Student: The target is the bacterial XisI protein: MNELEKYRSAIKVILTEYYEIANIQVTENREVEASDRLAFDETRDQYLWFRFGWEGKKQIKYIIMYLCIKNGKIWVETDATNFCVVDDLLSAGIPQSDIVLGFHHPSKRELTEFAIA

The starting nanobody is: EVQLVESGGGVVQPGGSLRLSCAASGFTDGITMMYWYRQAAGIERELIAIISALGRIAYVDSVKGRFTISRDNSENTMYLQMNSLRAEDTGLYYCASSLLLSTLSNPKEPDYWGQGTLVTVSS

Predicted structure:
């Protein structure tokens, strides 16, 4: 398995596990018609966990977690969770130098040991 | 061929404890999610606990604080420790598993199921 295939597999595993854990409890509240979705585009290396639907009269449509691969590195673009996605990526054998904290403004990425780009 | 075999069910009084086991065999090197479901008579199966390959655990509210899921990595075995059992916990308990593949935009049922082990809570 080449390195890029390893990264794709790790992302799919992690997002799928988070999705399953976060959605273990089935809601019976009629005011909540929103549901979580996973969407993986391996051709363009875009990996999304998002929520879509309705909570009462409010439409819900937002990204919970968005990872992508750019130039051989995993970008954590959005993380609206309490999971430690970076720790799970490191545990899957992805080096710190191949992880970009995309949710940080570029000027703040220099303050970490993670990749700037 | 993947096989899941539950054991440890039985008859117990309210407030009692049981420990269920799920022995898994036939999996290749794939990463799996493992689940406990239960089914009371006349009701749909309900998911009650998850343990992931990454060691993340979740419970439904009805069993939190009373049930503990765990796994033995060396034996490919999952456990469910059930404490403070109540009459409403009576049912057939299933071990289930899914190989990790993308769960596209829809909910997905587990790929593999055990035969179930009966738990009866009565005085």
């Amino acid at each position: 398995m080449n390195e890029l295939e390893k990264y794709r597999s790790a992302i799919k595993v992690i997002l799928t596990e988070y999705y399953e854990i976060a959605n273990i409890q089935v809601t019976e509240n009629r005011e909540v018609e929103a549901s979580d979705r996973l969407a993986f585009d391996e051709t363009r290396d875009q990996y999304l966990w998002f929520r879509f639907g309705w909570e009462g009269k409010k439409q819900i449509k937002y990204i919970i977690m968005y990872l992508c691969i750019k130039n051989g590195k995993i970008w954590v673009e959005t993380d609206a969770t309490n999971f430690c996605v970076v720790d799970d990526l490191l545990s899957a054998g992805i080096p710190q130098s191949d992880i970009v904290l995309g949710f940080h403004h570029p000027s703040k990425r220099e303050l970490t040991e993670f990749a700037i780009a | 061929e993947v096989q899941l075999v539950e054991s440890g069910g039985g008859v117990v009084q309210p407030g009692g404890s049981l420990r269920l086991s799920c022995a898994a065999s036939g999996f290749t090197d794939g990463i799996t999610m493992m689940y406990w479901y239960r089914q009371a008579a006349g009701i749909e199966r309900e998911l009650i606990a998850i343990i992931s390959a990454l060691g993340r655990i979740a419970y439904v509210d009805s069993v939190k604080g009373r049930f503990t899921i765990s796994r033995d990595n060396s034996e490919n075995t999952m456990y469910l420790q059930m404490n403070s059992l109540r009459a409403e916990d009576t049912g057939l308990y299933y071990c289930a598993s899914s190989l990790l593949l993308s769960t596209l935009s829809n909910p997905k049922e587990p790929d593999y199921w055990g035969q179930g082990t009966l738990v009866t809570v009565s005085s």

Where do they meet?

Tutor: All structures and binding effects here are computed, not measured. Numbering runs sequentially along each chain. The nanobody covers a target helix bearing V13, E17, Y18, E20 and I21, and reaches nearby F83 and D88. Its framework meets the target's loop residues I24 and Q25.

Student: Could R to H at position 56 cost the binder some grip?

Tutor: No, the predicted grip tightens, and this becomes the working design. In CDR2, histidine keeps arginine's packing against target Y18, I21 and F83, while a hydrogen bond replaces the salt bridge to D88. The compact ring may suit this partly aromatic patch better.

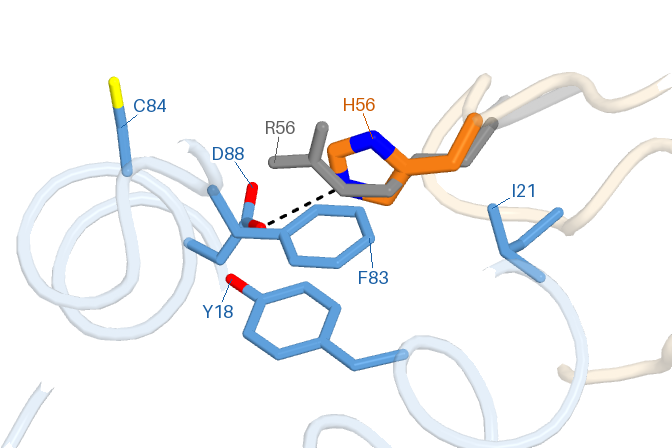
R to H at position 56, with the old side chain gray, the new one orange, and target Y18, I21, F83, C84 and D88 blue. Each close-up shows one of several predicted models, with close polar atoms joined by dashes; a bond that most other predictions lack is treated as absent in the text.

Student: Would you expect N to M at position 106 to help engagement?

Tutor: No, predicted engagement seems unaffected, so asparagine stays. This CDR3 residue has no steady partner, and methionine only grazes target Y19. Binder Y35 gains a hydrogen bond to target E20, without evident benefit.

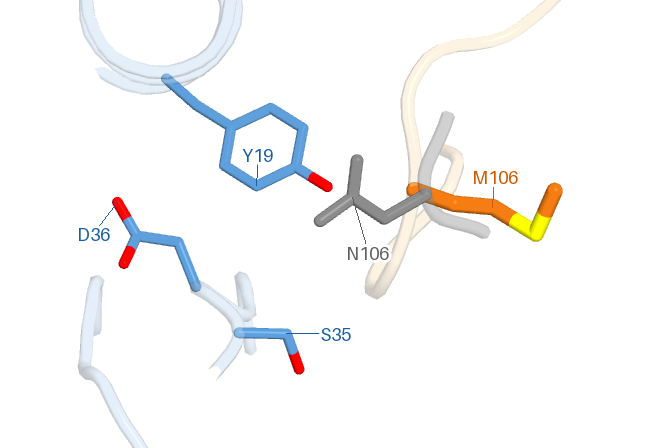
N to M at position 106, with target Y19, S35 and D36.

Student: Does I to D at position 31 hurt or help binding?

Tutor: Neither, by prediction, so it is set aside. CDR1 loses its packing against target V13, while the binder's Y35 hydrogen bond appears again. That packing may be dispensable, or compensated.

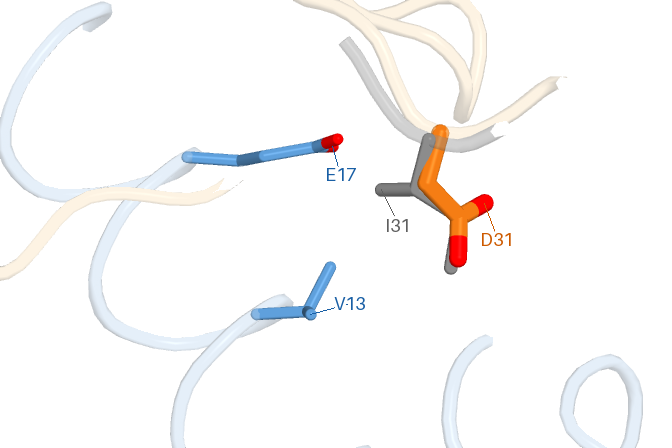
I to D at position 31, with target V13 and E17.

Student: Is binding preserved, improved or reduced following A to V at position 58?

Tutor: Greatly reduced, the predictions say. This CDR2 alanine nestles against target I21 and I24, and the mutant cannot be placed reliably. There is probably little room for a branched side chain.

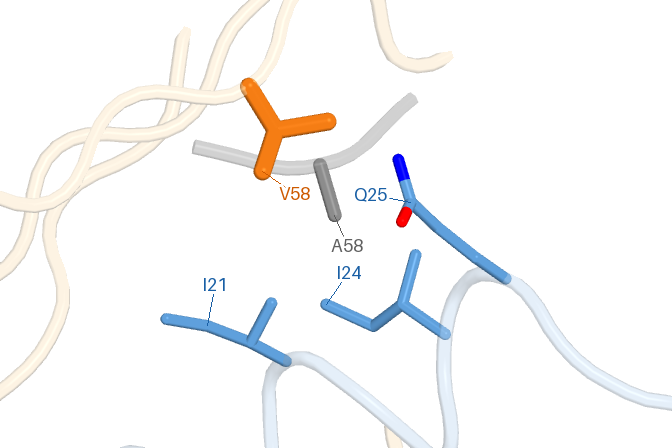
A to V at position 58, with target I21, I24 and Q25.

Student: What is your best estimate for L to N at position 104?

Tutor: It preserves binding, by this estimate, and the working design stands. The CDR3 leucine only brushes target L38, and asparagine finds no lasting partner. Binder Y35 gains its hydrogen bond, while I31 leaves target V13.

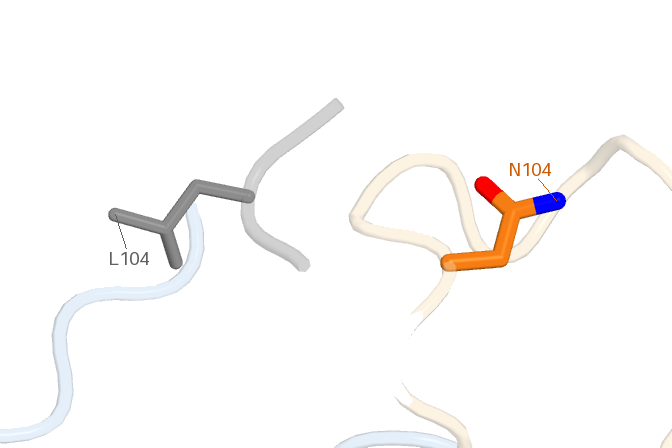
L to N at position 104, with the old binder laid onto the new pose.

Student: Would Y to N at position 35 count as affinity maturation?

Tutor: No, it sharply erodes predicted affinity. This CDR1 tyrosine lightly touches target E20, and asparagine loses even that. So faint a contact hardly explains the drop; perhaps the ring also supports the binder's loops.

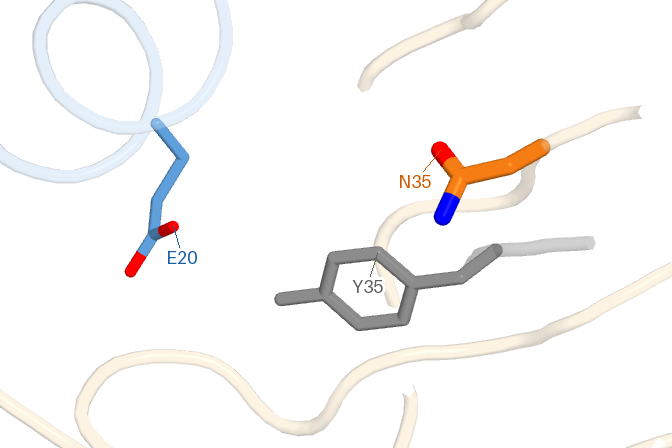
Y to N at position 35, with target E20.

Student: Could I to H at position 50 loosen the grip?

Tutor: Yes, the modelled grip loosens greatly. Isoleucine in CDR2 lies against target I21 and I24, whereas histidine leaves the binding arrangement uncertain. A polar ring probably matches those aliphatic side chains poorly.

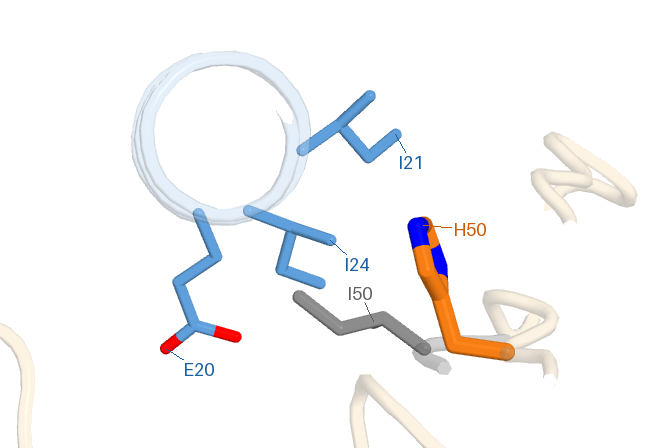
I to H at position 50, with target E20, I21 and I24.

Student: Would you expect S to R at position 52 to help?

Tutor: No, it is expected to hinder engagement severely. This CDR2 serine touches and hydrogen-bonds to target E17. Arginine offers a complementary charge, yet no dependable pose emerges, suggesting it is too bulky.

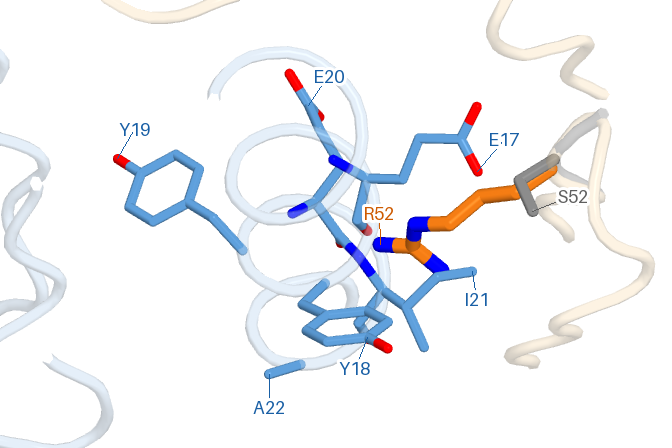
S to R at position 52, laid onto the earlier design's pose, with target E17 through A22.

Student: Say whether N to P at position 106 hurts or helps.

Tutor: Neither, as modelled, so it is not kept. Proline skims target Y19, where asparagine has no stable contact. Binder Y35 gains its hydrogen bond, while L101 loses target K12 and V13, possibly an even trade.

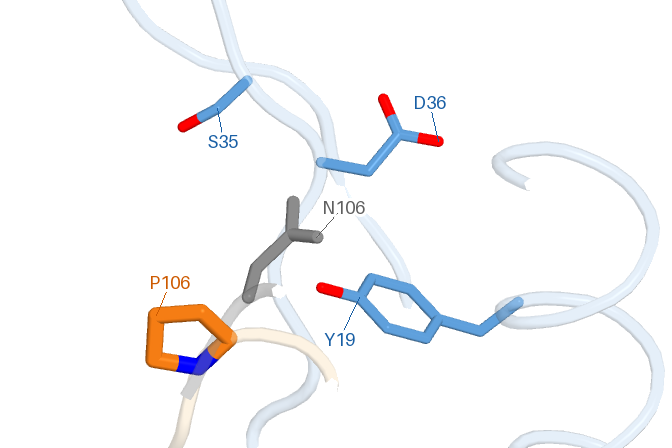
N to P at position 106, with target Y19, S35 and D36.

Student: Is binding preserved, improved or reduced after Y to V at position 35?

Tutor: Predicted binding is much reduced. Tyrosine's light touch on target E20 gives way to an unreliable pose. With both polar and hydrophobic replacements faring badly, tyrosine's size or reach seems important.

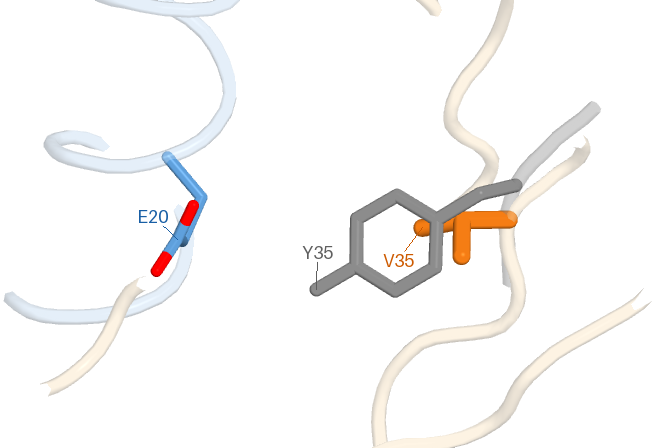
Y to V at position 35, with target E20.

Student: Would you estimate that S to G at position 52 strengthens, weakens or preserves binding?

Tutor: It strengthens binding greatly, by this estimate, and joins the working design. Serine's hydrogen bond to target E17 disappears, but the backbones of binder L54 and H56 now bond to that glutamate. H56 also packs against it, although L54 leaves target D88. Removing the side chain plausibly lets CDR2 close around E17.

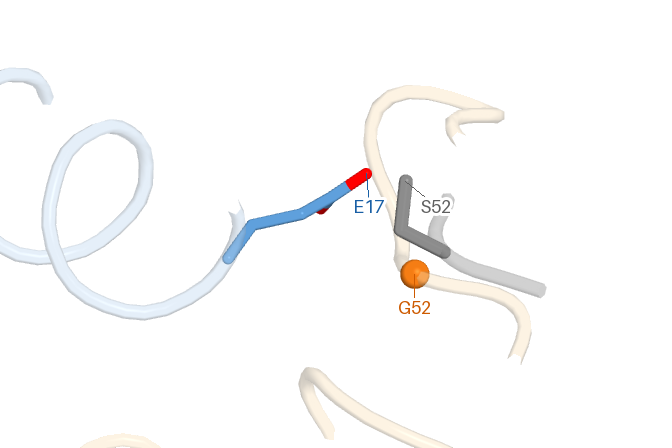
S to G at position 52, with target E17.

Student: Would S to I at position 102, with N to S at position 106, mature affinity?

Tutor: No, computed affinity stays flat, and neither substitution is retained. Neither CDR3 position holds the target before or after, though binder L54 regains target D88.

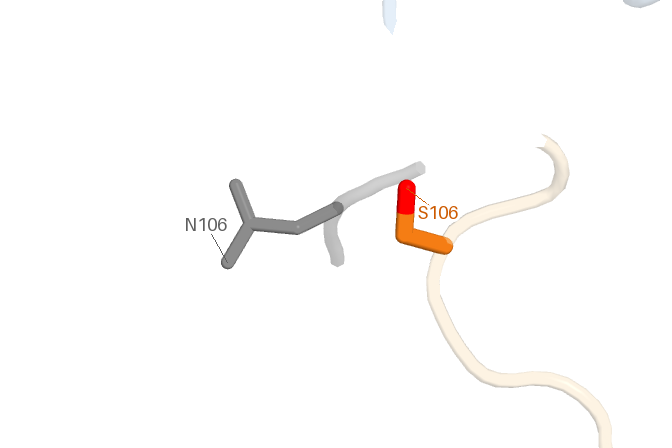
N to S at position 106, with the old binder laid onto the new pose.

Student: Could N to H at position 106 cost some grip?

Tutor: No, the predicted grip stays as before, and so does the working design. Neither side chain contacts the target steadily, which probably explains the tolerance.

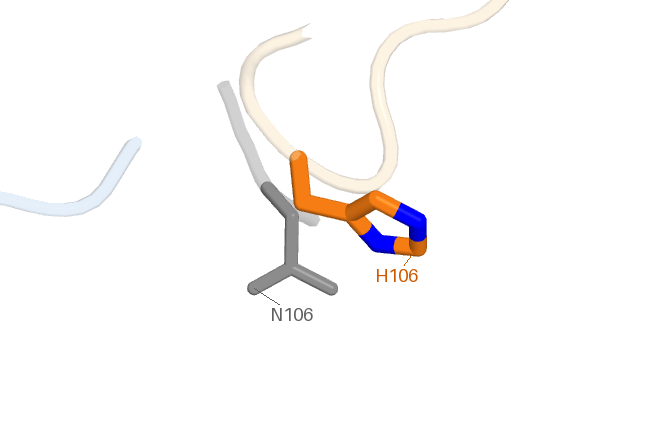
N to H at position 106, with the old binder superimposed on the new pose.

Student: Should I to N at position 31, with M to I at position 33, help engagement?

Tutor: Yes, the pair is predicted to help, and both enter the working design. In CDR1, N31 packs against target V13, which I31 no longer holds. I33 keeps methionine's contact with target E20 but drops E17, and binder L54 regains target D88. The loop may fit better, but neither substitution can be credited alone.

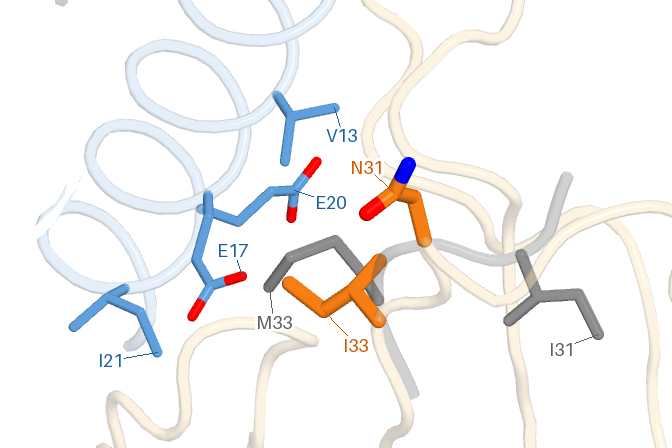
I to N at position 31 and M to I at position 33, with target V13, E17, E20 and I21.

Student: Does G to H at position 52 hurt or help?

Tutor: It hurts predicted binding badly. Where glycine just grazes target E17, histidine presses against E17 and I21, and the binder shifts. CDR3 gains contacts with target T16 and E20, but binder Y35, L47 and I50 lose theirs with E20, I24 and I21, respectively. Again, bulk seems disruptive here.

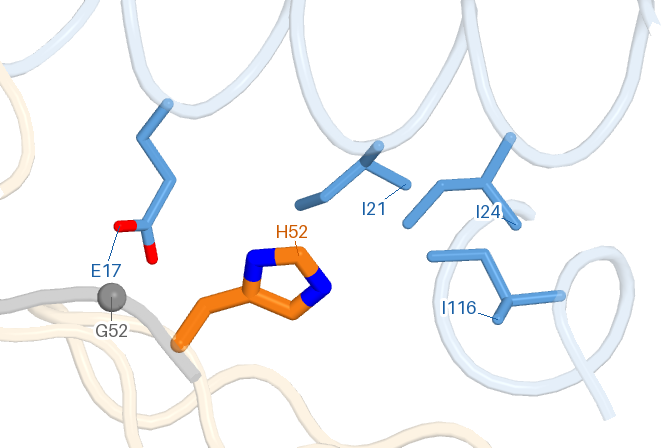
G to H at position 52, with target E17, I21, I24 and I116.

Student: Is binding preserved, improved or reduced following A to I at position 58?

Tutor: Reduced, as modelled. Isoleucine keeps target I21 but trades I24 for Q25. Binder I33 and Y35 lose target E20, and L54 loses target D88, suggesting that the larger side chain unsettles the wider interface.

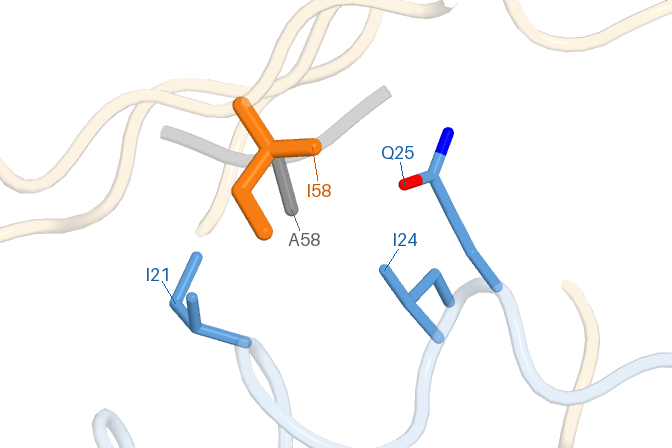
A to I at position 58, with target I21, I24 and Q25.

Student: What is your estimate for A to I at position 58 together with N to P at position 106?

Tutor: The pair weakens binding greatly, by this estimate. I58 retains only target I21, while P106 exchanges a faint touch on target L38 for packing against Y19 and N23. Binder Y35 loses its hydrogen bond to E20, and G55 and H56 theirs to E17. Proline, tolerated earlier, apparently adds harm alongside isoleucine.

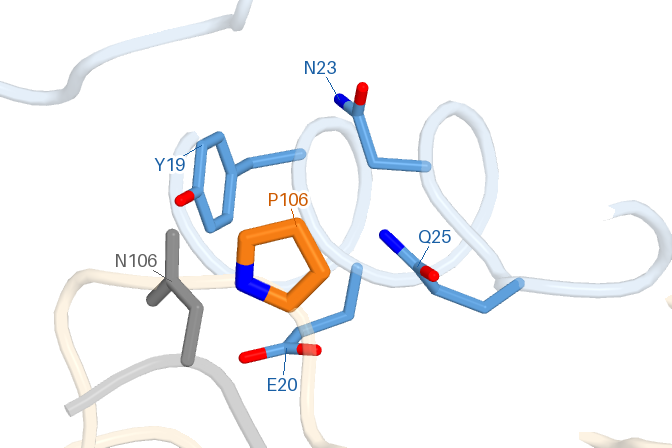
N to P at position 106, with the old binder laid onto the new pose, and target Y19, E20, N23 and Q25.

Student: Would L to E at position 101 be affinity-maturing?

Tutor: No, it erodes predicted affinity. This CDR3 leucine rests on target S9, K12 and V13, whereas glutamate only skims S9 and V13. Hydrophobic packing seems more useful than a negative charge near that lysine.

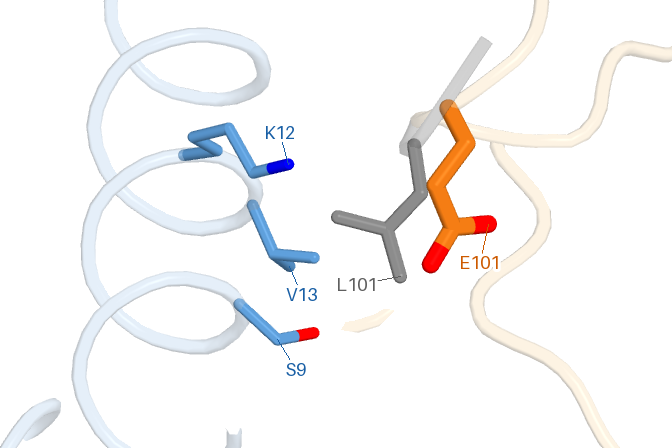
L to E at position 101, with target S9, K12 and V13.

Student: Which design comes out best overall?

Tutor: The working design carrying N31, I33, G52 and H56, which has a confidently modelled interface and is predicted to bind far better than the start: EVQLVESGGGVVQPGGSLRLSCAASGFTDGNTIMYWYRQAAGIERELIAIIGALGHIAYVDSVKGRFTISRDNSENTMYLQMNSLRAEDTGLYYCASSLLLSTLSNPKEPDYWGQGTLVTVSS

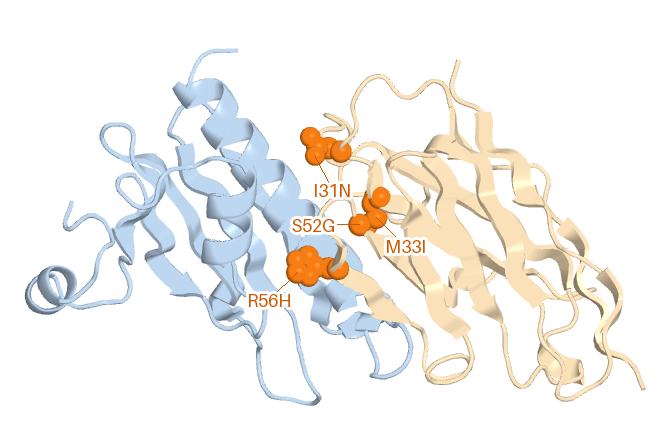
The final complex, with the target pale blue, the binder pale orange, and side chains that differ from the start as orange spheres.

Student: What does this target want from a binder?

Tutor: The predictions favor a CDR2 whose backbone bonds to target E17, with glycine at binder position 52 and histidine at 56 against target Y18, I21, F83 and D88. They favor aliphatic I50 and small A58 over target I21 and I24, tyrosine at 35 near target E20, N31 and I33 as a pair, and hydrophobic L101 against target K12 and V13.

Substitutions tried at binder positions 102, 104 and 106 offer no predicted gain. The things to avoid are bulk at 52 or 58, a smaller residue at 35, a polar ring at 50 and a negative charge at 101.